# A nanobody against the IS30D transposase InsI

The target is the integrase catalytic domain of InsI, the transposase for insertion sequence element IS30D of Escherichia coli.

Target sequence: VNGTPIHERSRNIDNRRSLGHWEGDLVSGTKNSHIATLVDRKSRYTIILRLRGKDSVSVNQALTDKFLSLPSELRKSLTWDRGMELARHLEFTVSTGVKVYFCDPQSPWQRGTNENTNGLIRQYFPKKTCLAQYTQHELDLVAAQLNNRPRKTLKFKTPKEIIERGV

Starting nanobody, numbered sequentially rather than by an antibody scheme: EVQLVESGGGVVQPGGSLRLSCAASGFTFSDHVMSWVRQAPGKGPEWVSSIGRGGSLKMYADSVKGRFTISRDNSKNTLYLQMNSLRPEDTALYYCAKDAGMKFRFERSSQGTLVTVSS

Predicted complex (target, then binder):
Amino acid sequence: VNGTPIHERSRNIDNRRSLGHWEGDLVSGTKNSHIATLVDRKSRYTIILRLRGKDSVSVNQALTDKFLSLPSELRKSLTWDRGMELARHLEFTVSTGVKVYFCDPQSPWQRGTNENTNGLIRQYFPKKTCLAQYTQHELDLVAAQLNNRPRKTLKFKTPKEIIERGV
Amino acid sequence: EVQLVESGGGVVQPGGSLRLSCAASGFTFSDHVMSWVRQAPGKGPEWVSSIGRGGSLKMYADSVKGRFTISRDNSKNTLYLQMNSLRPEDTALYYCAKDAGMKFRFERSSQGTLVTVSS
Repeated sequence: VNGTPIHERSRNIDNRRSLGHWEGDLVSGTKNSHIATLVDRKSRYTIILRLRGKDSVSVNQALTDKFLSLPSELRKSLTWDRGMELARHLEFTVSTGVKVYFCDPQSPWQRGTNENTNGLIRQYFPKKTCLAQYTQHELDLVAAQLNNRPRKTLKFKTPKEIIERGV
Repeated sequence: EVQLVESGGGVVQPGGSLRLSCAASGFTFSDHVMSWVRQAPGKGPEWVSSIGRGGSLKMYADSVKGRFTISRDNSKNTLYLQMNSLRPEDTALYYCAKDAGMKFRFERSSQGTLVTVSS
């Protein structure tokens, strides 16, 4: 995938000082099922998206629809792995105004926020789970539980509290 | 018409156990998230637990986590709540709700079942 490398990401995104800078990831289940996770780097606020597939059309549609539902203050950037699922990232940026950055290969430290949240998500969705069985409503309930959980890294505030203060 | 009928409430001592049931009819039970909600005397409704359509996705309020277990039997259109290690603050009218989540605004469509925990 041709795109903007992560090292061109501004210092403000790297230091987690402003809302609207998301880390995205694909989470796989059994039977070729997938969901997308989006985690805001400042607040740790989590959005979980049902996907029809991991192809670029399905992923682009789900991301575009979701980001267009967000206030403009939350539509700044998205950092993603270099998978082909974001081959349509330019269409996404034109539609939403959200700039996409791609991680370097084999550089897990560049997406530390999503890695921590994926561990929490696996408490609800173990690796032996078919993710296609869940509706968007069910995924939203899991996200709500994560977003109402106090986090040590947020001085025991919840992600919901942090994101609501900044919007 | 959606109908939800709760049973299994009663009076128990602190530390005791109860199992609540909610019999559902009038809708396709297996297509819906189901929830338990409770309302203590003089207080507003409090979400307790939710369970996804297939029964594998379970969520709990922090106040009951580790003590209560939600389950469902889609072949019997029945929702369950196993309540262990009951405390006086668990005293409430318990009722089930279709599609309710962690929201604090619930429209009750059933009479509920009363749980009283006292020594």

All the structures we discuss are computed, and every effect on binding is a prediction drawn from them, not a measurement.

## CDR3 and the tip of CDR2

We begin in the binder's CDR3 with Met102 to Glu. The methionine rests against the target's Ala144, Gln145 and Asn148. The substitution is predicted to be harmless, but offers no gain, so the starting design remains our reference. Glu102 finds no lasting partner, while binder Asp99 gains a hydrogen bond and packing with target His137, which may compensate.

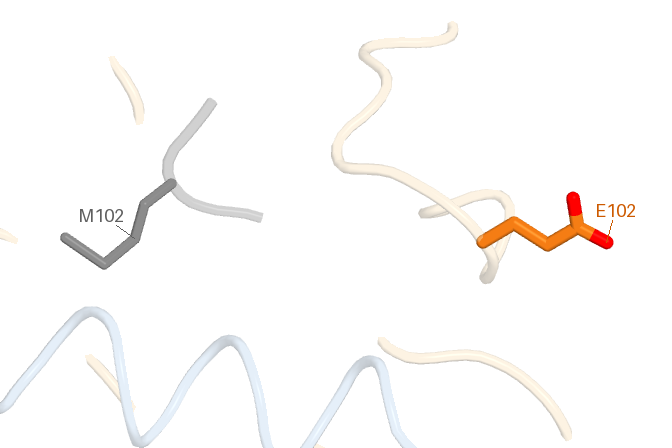
Met102 to Glu, with the old binder overlaid on the new pose, the old side chain gray and the new one orange; target residues, blue in close-ups, are too distant to appear here. Each close-up shows one of several predicted models, with close polar atoms joined by dashes; the description keeps to bonds found in a majority of the models.

Now to CDR2, for Ser56 to Asn. The serine hydrogen-bonds to target Tyr134. The modelled interaction gets slightly stronger, and this variant becomes the reference. Asn56 only grazes the target's Gln133 and Tyr134, but binder Arg53 adds packing against target Glu138, so the benefit may be indirect.

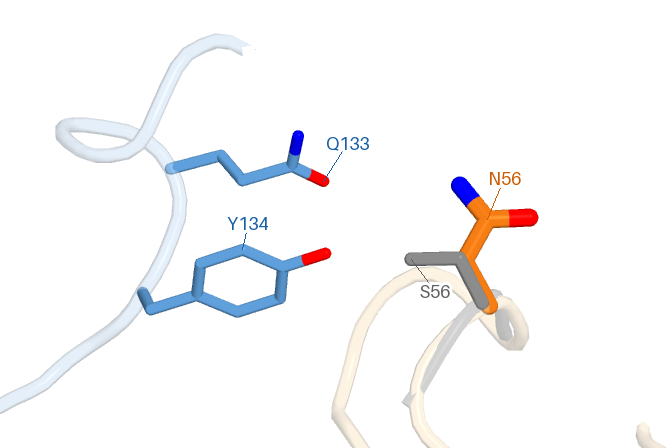
Ser56 to Asn, beside target Gln133 and Tyr134.

Next is Asp99 to Gln, at a residue whose backbone hydrogen-bonds to target His137. Predicted binding hardly moves, and we keep the reference. Gln99 lies against target Leu141 and polar contacts form elsewhere, but binder Met102 lets go of target Gln145 and Asn148. These changes plausibly cancel.

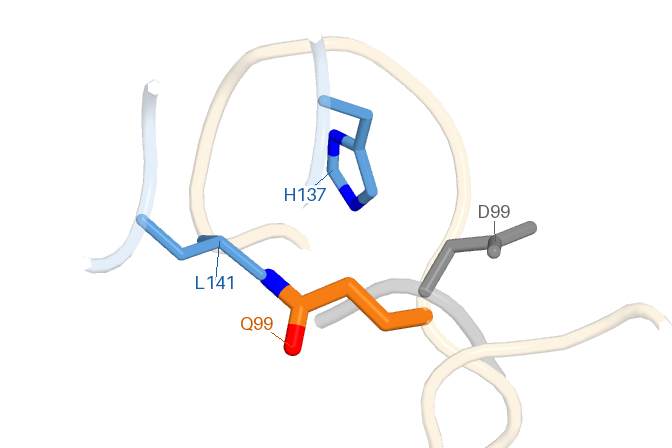
Asp99 to Gln, with target His137 and Leu141.

What about Asn56 to Asp? The asparagine lightly touches target Gln133 and Tyr134. The result is a large predicted loss, and Asn stays. The binder has no reliable placement, so we cannot read its contacts. Because the two side chains are similar in size, charge is the likely cause, perhaps through repulsion from target Glu138.

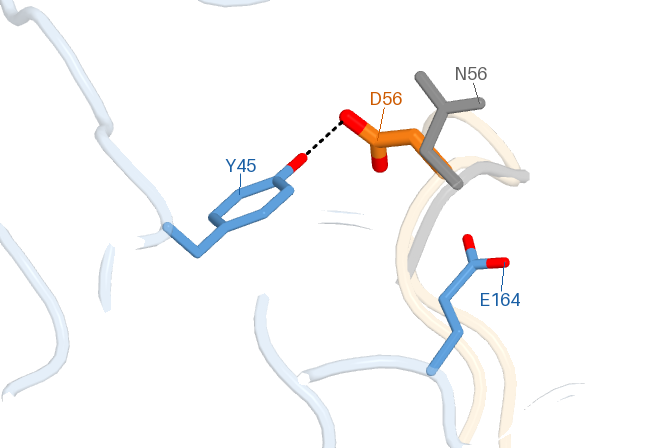
Asn56 to Asp, with the old binder overlaid on the new pose and target Tyr45 and Glu164 drawn.

Nearby we have Gly54 to Leu, where the glycine makes no consistent contact. This variant is predicted to bind better and becomes the reference, carrying Asn56 along. Leu54 leans on target Gln133, and Asn56 now hydrogen-bonds to target Tyr134. The added side chain probably covers surface that glycine cannot reach, and may steady the loop.

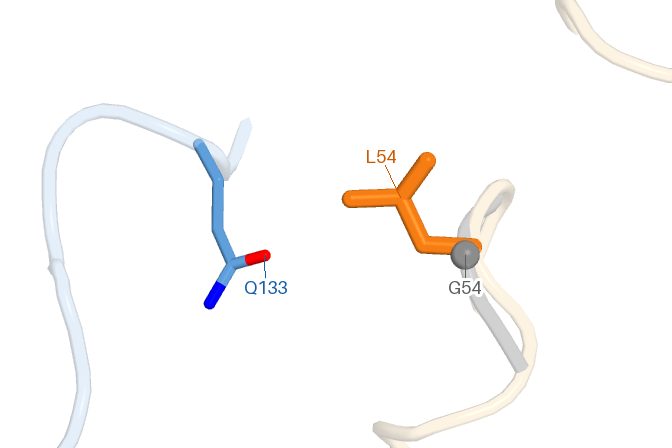
Gly54 to Leu, next to target Gln133.

## Along the target helix, from His137 to Ala144

Back in CDR3, consider Met102 to Pro. The methionine again lies against target Ala144, Gln145 and Asn148. The modelled interaction is essentially unchanged, as is our reference. Pro102 meets target Asp140 instead, and binder Asp62 gains a salt bridge to target Arg149. With both Glu and Pro tolerated, the methionine's contacts appear replaceable.

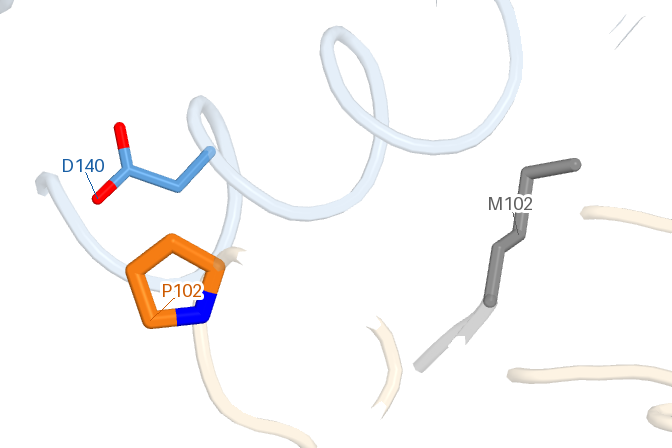
Met102 to Pro near target Asp140, with the old binder superimposed on the new pose.

Here three substitutions come together: Ala100 to Lys, Gly101 to Tyr and Lys103 to Phe. Gly101 brushes target Leu141, and the other two have no steady partner. The combination is predicted to be harmful and is dropped. Tyr101 contacts target His137, Leu141 and Ala144, Phe103 reaches target Ala144 and Lys160, and Lys100 stays unengaged. These added contacts do not explain the loss, and we cannot assign it to one substitution.

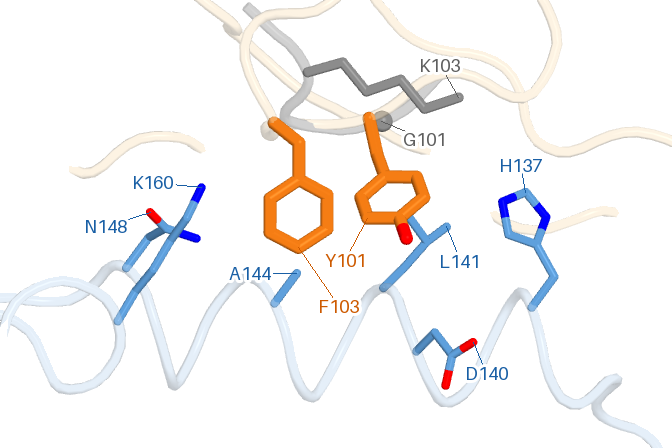
Gly101 to Tyr and Lys103 to Phe, with target His137, Asp140, Leu141, Ala144, Asn148 and Lys160.

Take Arg53 to Thr. The arginine hydrogen-bonds to the backbone of target Gln133, lies against Thr135, and holds Glu138 through packing, a salt bridge and a backbone hydrogen bond. The variant is predicted to bind far worse, so we retain Arg. No dependable binding arrangement emerges. Threonine is short and neutral, and presumably cannot rebuild that network.

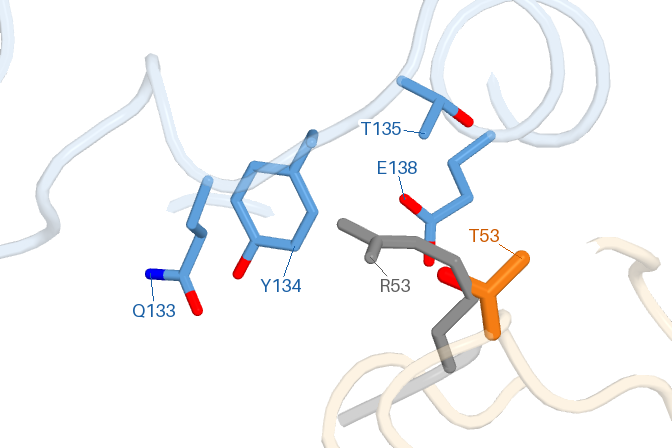
Arg53 to Thr, with target Gln133, Tyr134, Thr135 and Glu138.

Now Gly101 to Tyr and Lys103 to Phe return, accompanied by Phe104 to Arg. Of the old residues, only Gly101 has even a light contact, with target Leu141. We see neither a predicted gain nor a loss, and the reference holds. Tyr101 sits on target His137 and Leu141, Phe103 meets Ala144, and Arg104 skims His137. The difference from the earlier triple could come from keeping Ala100, adding Arg104, or both.

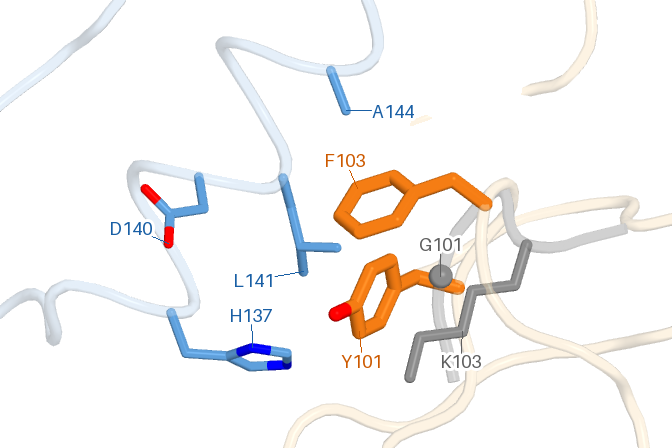
Lys103 to Phe and Gly101 to Tyr, with target His137, Asp140, Leu141 and Ala144.

Arg53 to Tyr replaces the residue that engages target Gln133, Thr135 and Glu138. The modelled interaction gets much weaker, and the variant is set aside. Its placement on the target is uncertain. Since neither a small nor a large neutral side chain substitutes for arginine, its positive charge and flexible reach probably matter.

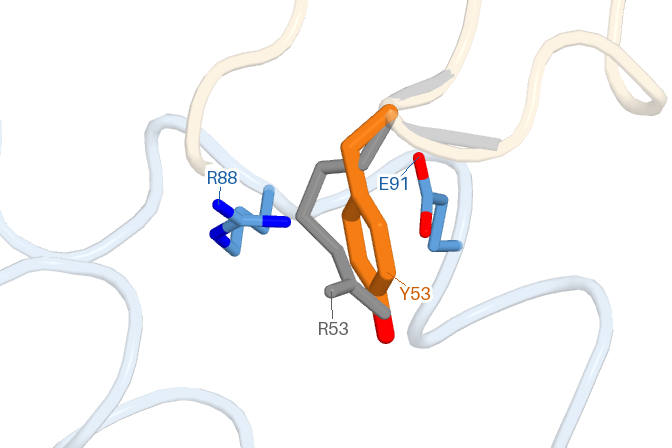
Arg53 to Tyr, with the old binder overlaid on the new pose and target Arg88 and Glu91 drawn.

## Beside the target's Tyr124 and Tyr134

We turn to Asn56 to Trp. In the current reference, the asparagine both rests on target Tyr134 and hydrogen-bonds to it. The predicted loss is large, so Asn remains. Trp56 makes only glancing contact with target Gln133 and Tyr134. Meanwhile, binder Leu54 loses target Gln133, and binder Leu57 loses target Phe125 and Tyr134. The bulky ring seems to disturb how its neighbours sit.

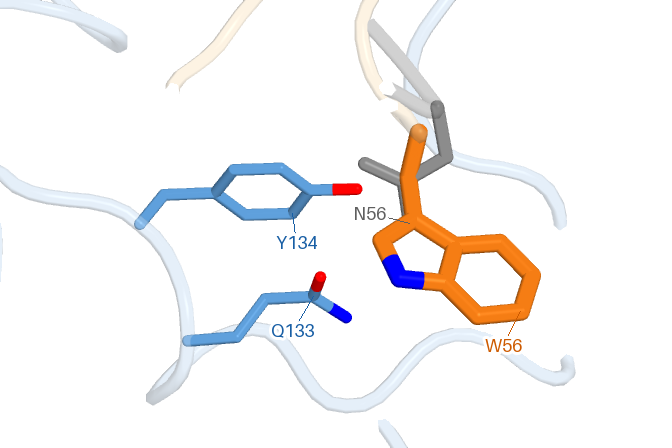
Asn56 to Trp, beside target Gln133 and Tyr134.

Two residues along comes Lys58 to Ile. The lysine just reaches target Tyr124. This substitution is predicted to be neutral and is not carried forward. Ile58 touches Tyr124 just as faintly, while some contacts elsewhere form and others break. A position this peripheral may care little whether it is charged or hydrophobic.

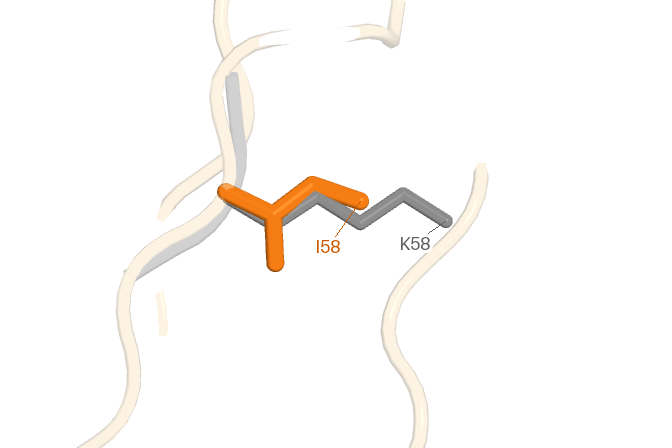
Lys58 to Ile, with no target residue near enough to draw.

## Where the loops meet the target's Glu138 and Leu141

Our next variant combines Gly101 to Tyr, Met102 to Pro and Phe104 to Arg. Beforehand, Gly101 grazes target Leu141, Met102 lies on Ala144, Gln145 and Asn148, and Phe104 has no regular partner. Together they are predicted to be helpful, and all three enter the reference.

Tyr101 now covers target Asp140, Leu141 and Ala144, while Pro102 and Arg104 make no lasting contact. Binder Asp99 gains a hydrogen bond to target His137 and packing with His137 and Leu141, although binder Tyr60 loses its backbone hydrogen bond to target Gln145. Proline may shape the loop so that the ring lies well on the helix. But proline alone is neutral in the models, and the earlier tyrosine combinations bring no gain, so the credit belongs to the set.

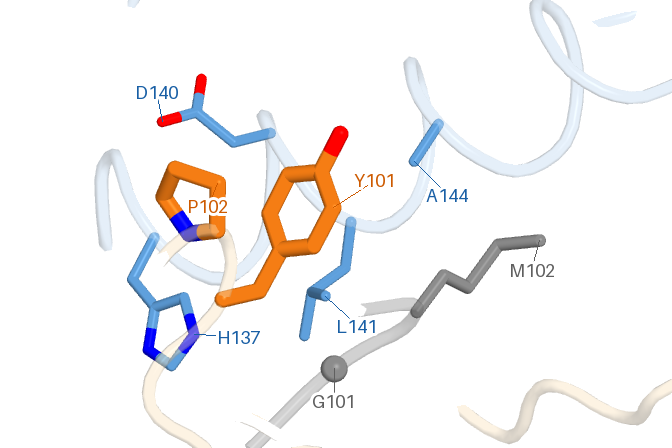
Gly101 to Tyr and Met102 to Pro, with target His137, Asp140, Leu141 and Ala144 and the old binder overlaid on the new pose.

In CDR2, consider Gly52 to Tyr, where the glycine is in faint contact with target Glu138. This is predicted to be very harmful, and we keep Gly. The model cannot place the binder with confidence. A likely reading is that a ring has no room here and crowds the pairing of binder Arg53 with Glu138.

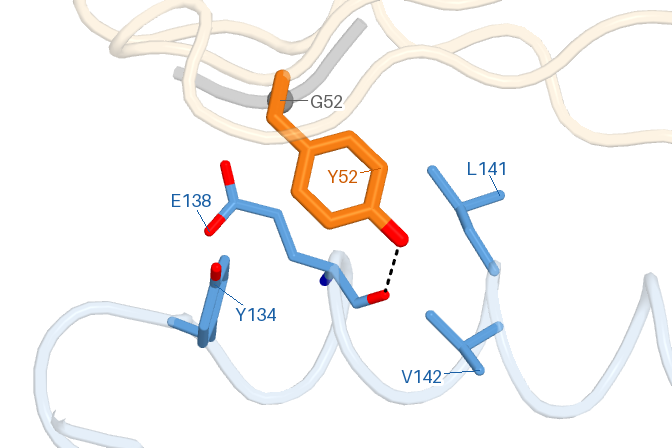
Gly52 to Tyr, with target Tyr134, Glu138, Leu141 and Val142.

Now both loops change, with Asn56 to Ser, Ala100 to Asn and Tyr101 to Pro. Asn56 hydrogen-bonds to target Tyr134, Ala100 brushes His137, and Tyr101 covers Asp140, Leu141 and Ala144. The variant is predicted to bind worse, leaving the reference in place. Ser56 scarcely reaches Tyr134, Asn100 has no stable contact, and Pro101 rests on His137. Giving up the ring's packing and the hydrogen bond could both contribute, but we cannot separate the effects.

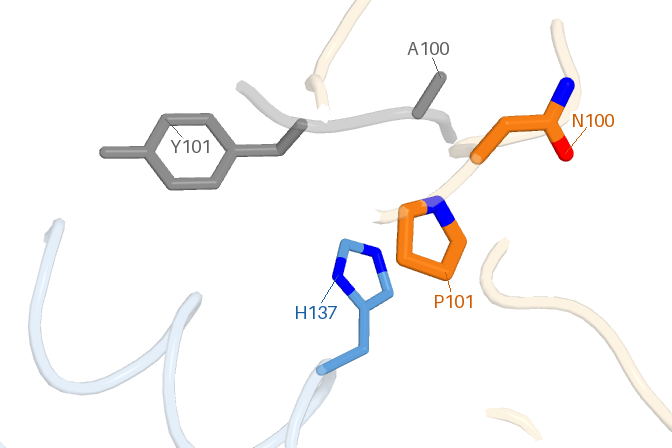
Tyr101 to Pro and Ala100 to Asn, with target His137 and the old binder superimposed on the new pose.

Another combination is Leu54 to Gly, Asn56 to Asp and Pro102 to Tyr. Leu54 leans on target Gln133, Asn56 hydrogen-bonds to target Tyr134, and Pro102 has no steady contact. The modelled interaction gets far weaker, and none of the three is kept. There is no trustworthy pose to inspect. Asp56 is a suspect, given its earlier effect alone, though removing Leu54 or adding Tyr102 may also matter.

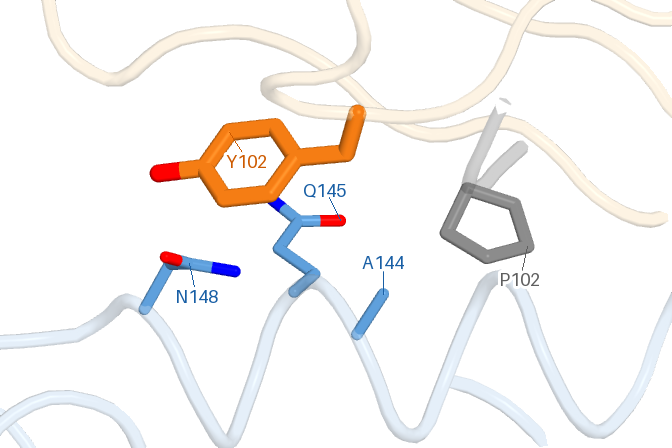
Pro102 to Tyr, with target Ala144, Gln145 and Asn148 and the old binder overlaid on the new pose.

## The interface as a whole

The best design overall carries Gly54 to Leu, Ser56 to Asn, Gly101 to Tyr, Met102 to Pro and Phe104 to Arg. It is predicted to bind far better than the starting nanobody, and its interface is modelled with confidence.

Final sequence: EVQLVESGGGVVQPGGSLRLSCAASGFTFSDHVMSWVRQAPGKGPEWVSSIGRLGNLKMYADSVKGRFTISRDNSKNTLYLQMNSLRPEDTALYYCAKDAYPKRRFERSSQGTLVTVSS

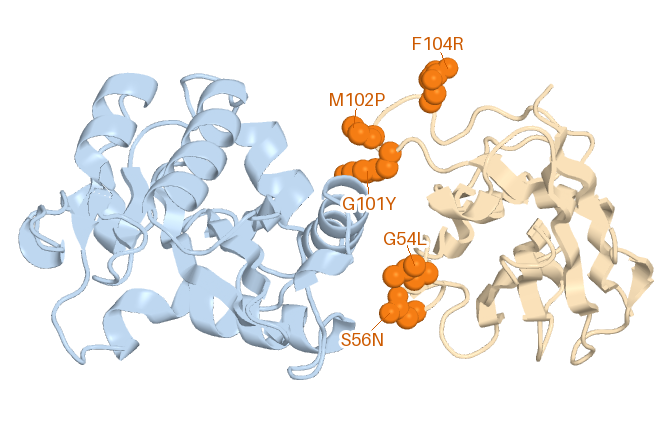
The final complex, with the target pale blue, the binder pale orange and the side chains that differ from the start shown as orange spheres.

So what does this target want? In CDR2, the predictions favor a long, positive arginine at binder position 53 to pair with target Glu138, and a glycine beside it at 52. They favor leucine at 54 against target Gln133, and a small, neutral, polar residue at 56, preferably asparagine, facing target Tyr134. The binder's Val33, Leu57 and Met59 supply hydrophobic packing around target Leu141 and Val142, although no variant tests them.

In CDR3, the predictions favor an aromatic Tyr101 across target Asp140, Leu141 and Ala144 when it comes with Pro102 and Arg104, while a polar Asp99 engages target His137. They argue against bulk at 52, losing the arginine at 53, and either a negative charge or a large ring at 56. They also give us no reason to add CDR3 contacts for their own sake, since extra packing there brings a predicted gain only in a suitable loop sequence.